The target is a peptidase C39 domain-containing protein from Gammaproteobacteria.

Target sequence: MNKYRLVKQENEWGCGVACVASLLGIEYDAALKRLEHHKDGKLDEAPLGLDVHEIIWSLADHDLWYIADWRRPAQFPAGSIVCIRGEAPYQSDHYLLMTPQGWMDPWHNTSKNVSAIKADYRDALPIGTEFIVALMPREP

Starting binder sequence: SLREKFARLFAKARTPEEALAIYNEESRRISDKMIALAEAGMDDDEVFLTYARDMRILSREYRKALRRLA

A model of the two together, with the target as the first chain:
């Protein structure tokens, strides 16, 4: 799988997993296994989405150094993962990955029925959503 | 304590859906707190560690509630 390719989330809670899979150019299940290592509790007991610290610590384990920026940065380099505040139909906040092709959205079709999740690229973050935090490559 | 606050909130949940709604609301409050701390000039690493601590407490209390409701 190529880095920055479209990766759909496999569950309603899986947007962070899909972003990491695309970022690393690996399979969704491989990314999930990496990320579960840092989760406090098992996904089968409480299938929550990934928290910011779980993503950052998982990437650090594999020599990718990221920071969390709770102030909206002026620029989003490729590899940035942004968390936006969701509105219906989202039950929780949503992650998107900045790529050379635009924002990879693991659940681009959320305004439609949920029978088939589809990923796609966006030119900009979805309108009507609120920025929460950016996970960004730590620069030298 | 923050744990006691979350325990009291989750004790009100009668269904897994209500517990998830509480989790989502409290998670949003934690994120808003981190934004405010960052804007007040707290060091980014300290904000991140505070976030991680608070979210771990929230997640643990949520998981307890789900087991109770199972």

All structures and binding effects described here are computed predictions, not experimental measurements.

What does S31G/R63Q do to the starting binder? The pair is expected to hurt, so the start remains the parent sequence, the one on which edits are made. Binder R63 hydrogen-bonds to the backbone of target D40 and K42, whereas Q63 only grazes that loop. Binder position 31 has little contact before or after. The lost loop bonds may explain the drop, though glycine could also weaken the binder's second helix.

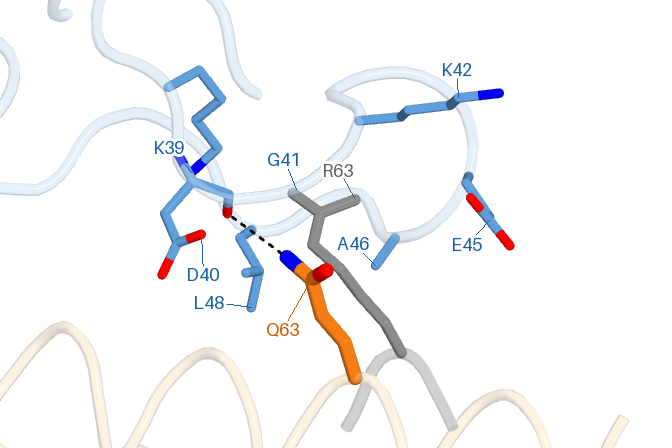
R63Q, with the old side chain gray, the new one orange and target residues, including D40, K42 and A46, blue. In every panel, a dashed line is a polar contact in that particular model; the text counts only contacts that most of the models share.

How does A38M fare? It ranks better and joins the parent sequence. In the second helix, alanine scarcely reaches target W70 and R71, while methionine lies against target D69 and R71. Its longer, flexible side chain probably fills space beside this loop, although contacts elsewhere shift too.

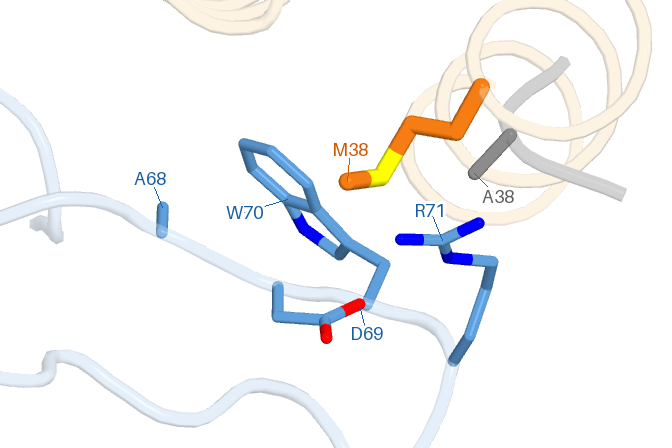
A38M beside target A68, D69, W70 and R71.

What follows from I35L/R56N? Predicted affinity is far lower, and both edits are dropped. In the parent sequence, binder I35 rests on target W70, and binder R56, in the third helix, forms a salt bridge with target D40. The variant cannot be placed reliably on the target, so this round does not show which change matters.

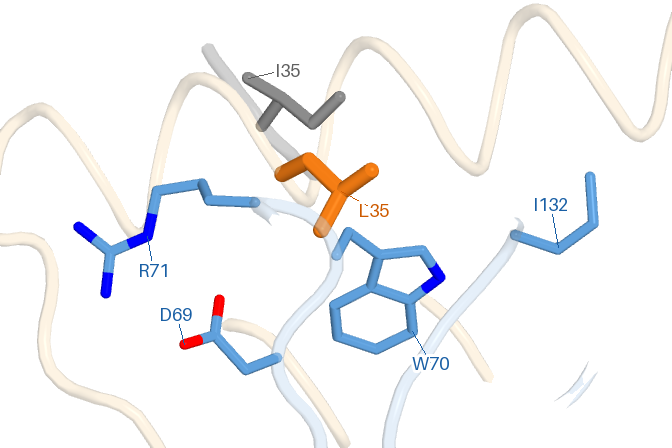
I35L overlaid on the parent pose, near target D69, W70, R71 and I132.

Does R28A change the ranking? It ranks about the same, and the parent sequence keeps R28. This second-helix arginine pairs with target E130 but also sits near the positive target R85, which alanine merely brushes. Removing an attraction and a repulsion together may leave the balance unchanged.

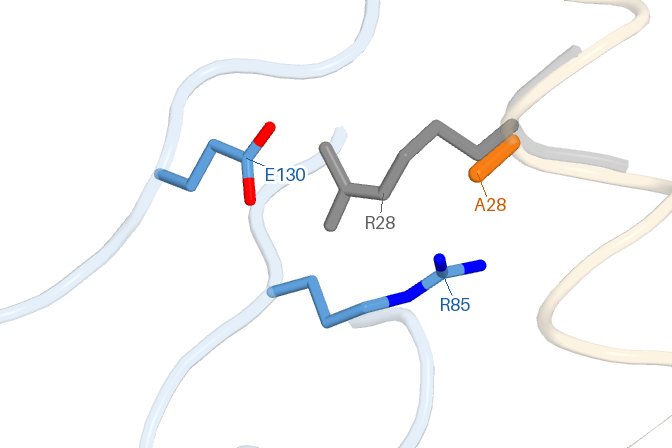
R28A with target R85 and E130.

What is the effect of Y51L/R63E in the third helix? It is predicted to diminish binding greatly and is discarded. Binder Y51 hydrogen-bonds to target D51 and contacts target V52 and W70, while binder R63 pairs with target D40. No dependable pose emerges for the variant, but leucine lacks the aromatic ring and hydroxyl, and glutamate could repel D40, so either edit might be responsible.

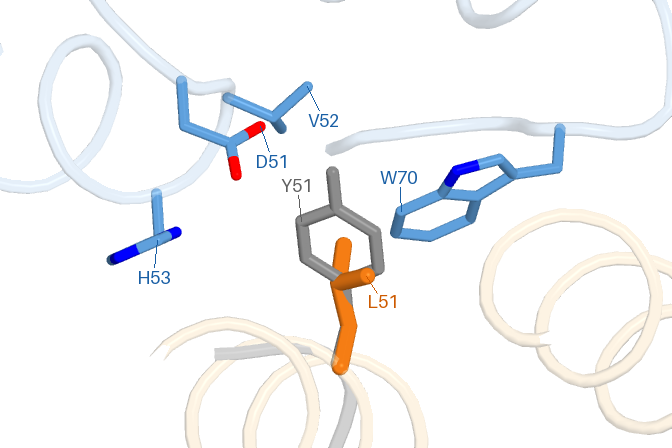
Y51L superimposed on the parent pose, with target D51, V52, H53 and W70.

Where does S31D/E39K rank? It ranks better, and both edits are carried forward. Binder S31 only skims target W70 and I132, but D31 packs against both, hydrogen-bonds to W70 and forms a salt bridge with target R85, despite the nearby negative target D93. Binder E39 has a faint contact with target R71, and its replacement has no lasting partner. The contacts point to D31, though neither edit is tested alone.

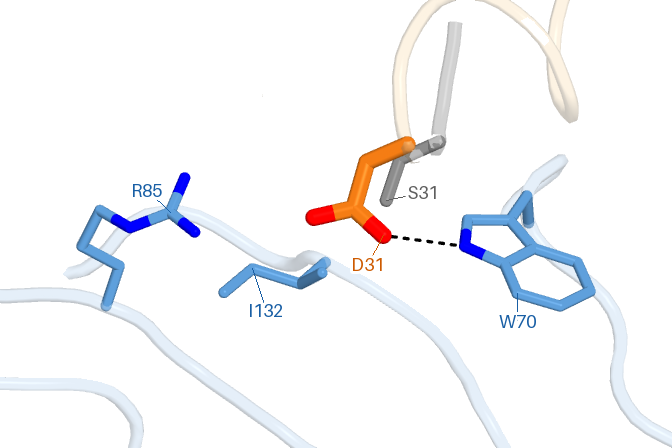
S31D among target W70, R85 and I132.

Is D45T expected to help or hurt? It is expected to hurt, so D45 stays. This aspartate, early in the binder's third helix, forms a salt bridge with target R138, whereas neutral threonine makes no persistent contact. The charge pairing appears to be useful.

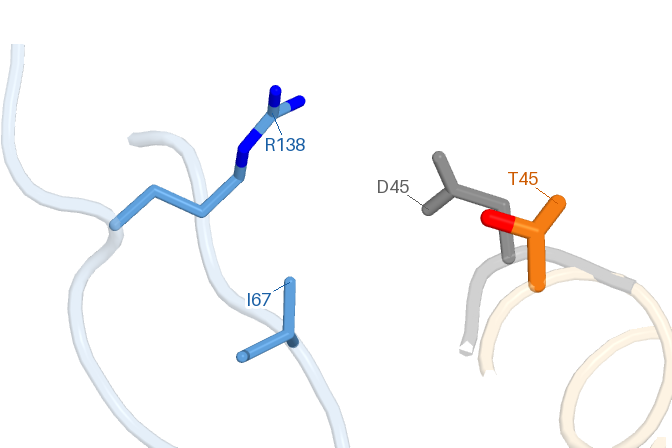
D45T near target I67 and R138.

How does A52L/R63K compare with the parent sequence? It ranks far worse and is set aside. Binder A52 fits against target H53 and W57, while leucine retains only W57. Binder K63 makes a salt bridge with target D40 in place of arginine's backbone hydrogen bond. Binder F48 also loses target H53 and W57, and binder D31 its bridge to target R85, suggesting that extra bulk at 52 may displace the binder.

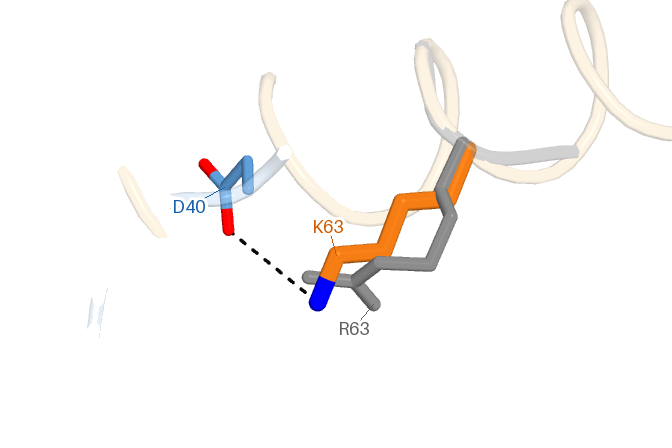
R63K beside target D40, with the earlier binder laid onto the new pose.

What happens with D44H/F48L? The pair is predicted to boost binding and enters the parent sequence. Binder H44 keeps aspartate's contact with target I67 but gives up its salt bridge to target R71. Binder L48 still meets target H53 and I56 but leaves target W57, which binder L49 now contacts. A smaller residue at 48 may let the third helix settle more comfortably, but the edits cannot be credited separately.

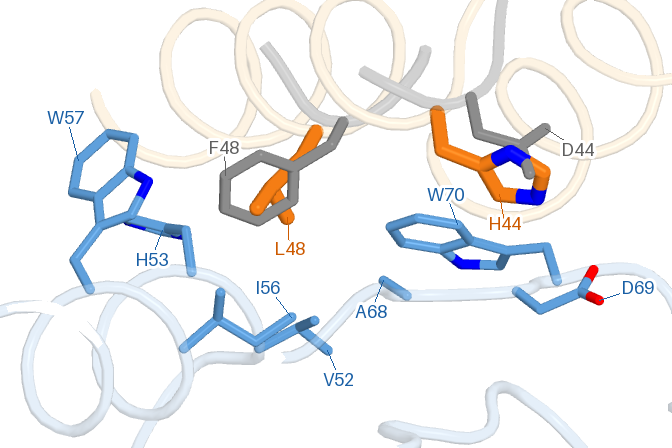
D44H/F48L, with target residues including H53, I56, W57 and W70.

What does R28Q/R56H bring? Predicted affinity is much lower, leaving the parent sequence as it is. Binder R28 lies against target R85 and binder R56 against target D40, but the variant has no trustworthy pose to compare. Since R28A makes little difference in an earlier round, R56H is the likelier cause, though this round does not isolate it.

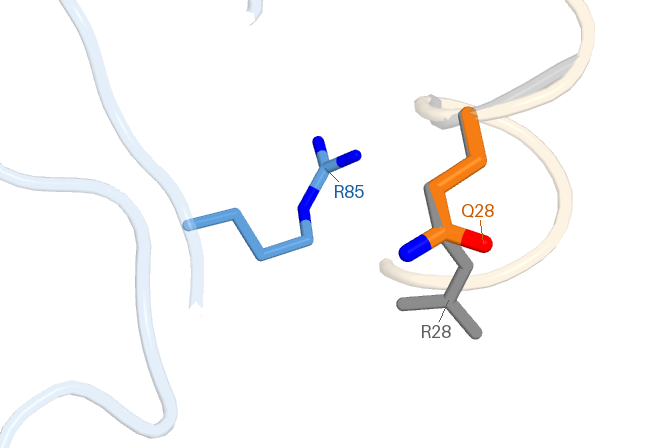
R28Q placed on the parent pose, next to target R85.

How does the binder respond to R28K/L48Y? It ranks far worse, with no reliable placement, and neither edit is kept. Lysine preserves the charge near target R85, while tyrosine puts a large ring and a polar hydroxyl where binder L48 meets target H53 and I56. Earlier parent sequences accommodate phenylalanine there, so the hydroxyl may be the difficulty.

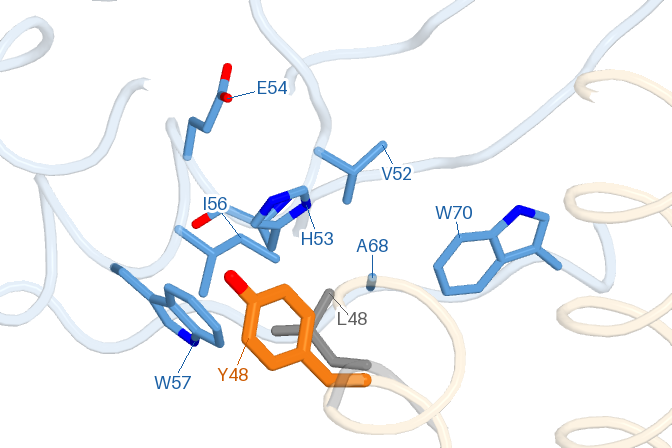
L48Y overlaid on the parent pose, with target residues including V52, H53, I56 and W57.

What comes of R28N/R63Y? It is expected to hurt greatly and is rejected. Binder R28 contacts target R85, and binder R63 holds target D40 through both a salt bridge and a backbone hydrogen bond. The new contacts are too uncertain to describe, but tyrosine cannot supply the positive charge, a plausible contributor to the decline.

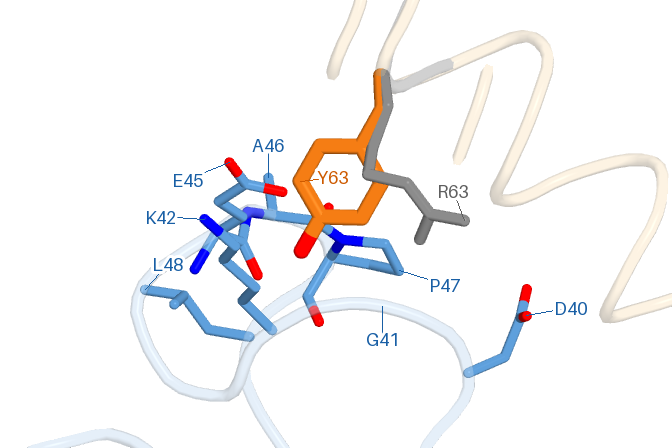
R63Y set on the parent pose, with target residues including D40, K42 and A46.

Which way does H44P/L48F move the prediction? Predicted affinity is lower, and the parent sequence stands. Binder P44 loses histidine's contact with target I67. Binder F48 reaches target V52 and W57 as well as H53 and I56, yet binder L49 loses target W57 and binder R56 loses target D40. The larger ring may gain contacts at its neighbors' expense, or proline may alter the start of the helix.

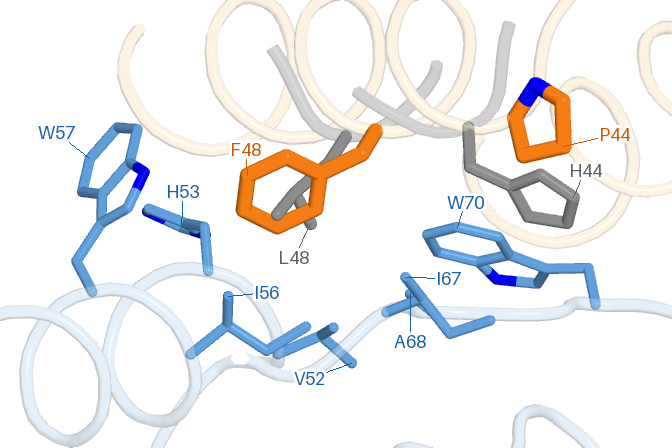
H44P/L48F, with target residues including V52, H53, I56, W57 and I67.

What does I35L do on its own? It is predicted to diminish binding sharply, so I35 is retained. The binder's isoleucine packs against target W70, whereas the leucine variant finds no convincing pose. The two side chains are the same size but branch differently, which suggests that shape matters here. This edit could also suffice to explain the I35L/R56N round.

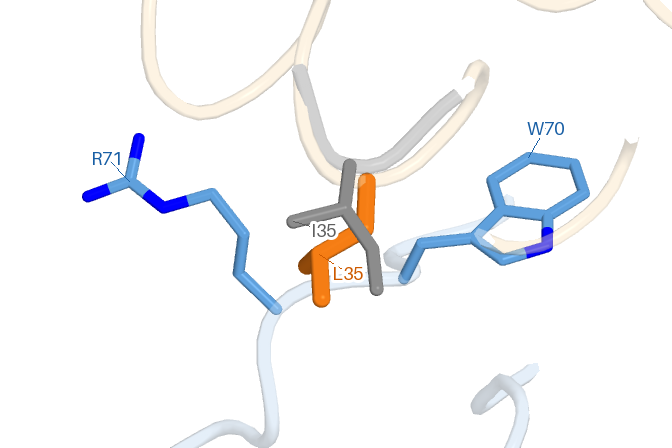
I35L superimposed on the parent pose, beside target W70 and R71.

What is the prediction for D31E/A52L? The pair is expected to hurt severely, and the parent sequence is unchanged. Binder E31 only brushes target W70, R85 and I132, giving up aspartate's hydrogen bond, salt bridge and close packing. Binder L52 adds target I56 to alanine's contacts with target H53 and W57, but binder L48 and L49 lose their hold on that helix. Glutamate may be too long for its site, or leucine may crowd out its neighbors, as it also seems to in the A52L/R63K round.

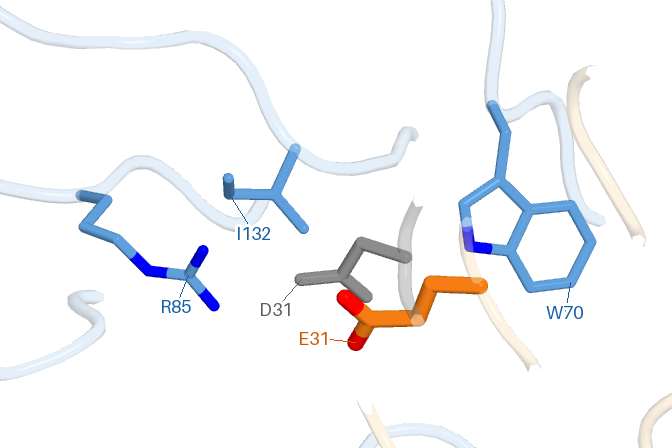
D31E next to target W70, R85 and I132.

How does M34W rank? It ranks far worse and is not adopted. Binder M34, in the second helix, rests against target W70, but tryptophan holds no stable contact, and binder D31 loses its packing with target I132. The rigid ring probably cannot fit where flexible methionine does.

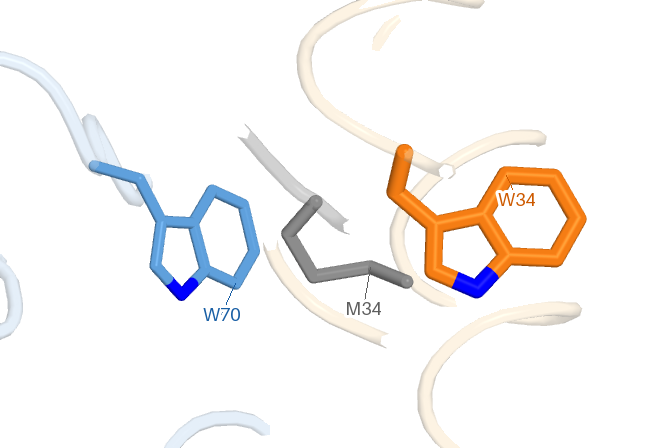
M34W beside target W70.

The best design overall carries S31D/A38M/E39K/D44H/F48L. It ranks far better than the starting binder, and its interface is predicted with confidence.

Final binder sequence: SLREKFARLFAKARTPEEALAIYNEESRRIDDKMIALMKAGMDHDEVLLTYARDMRILSREYRKALRRLA

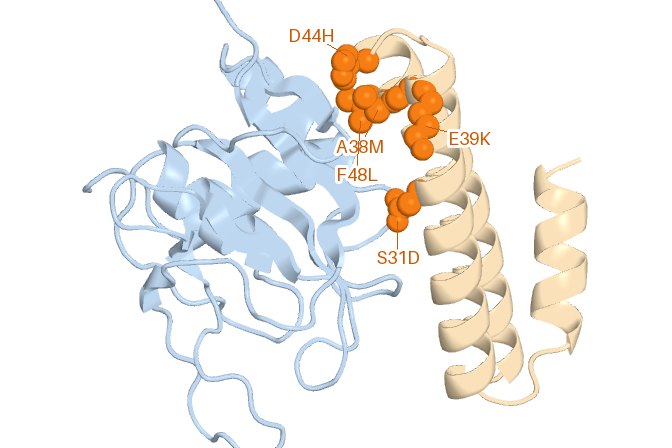
The whole final complex, with the target pale blue, the binder pale orange and the side chains that differ from the start shown as orange spheres.

What does this target want from a binder? The predictions favor close nonpolar packing around target W70, supplied by binder M34, I35, M38, V47 and Y51. Alongside them, a short acidic side chain at binder position 31 hydrogen-bonds to W70 and pairs with target R85. Against the target helix bearing H53, I56 and W57, the best design places leucines at binder positions 48 and 49 and a small alanine at 52. Charge pairs complete the pattern: binder D45 meets target R138, and binder R60 and R63 meet target D40, with binder R56 packed beside it. Binder position 28 tolerates alanine.

Single edits argue against leucine at binder position 35, tryptophan at 34 and loss of the acid at 45. Paired edits suggest, less directly, avoiding glycine or glutamate at 31, aromatic rings at 48, leucine at 51 or 52, and replacement of the arginines at 56 and 63.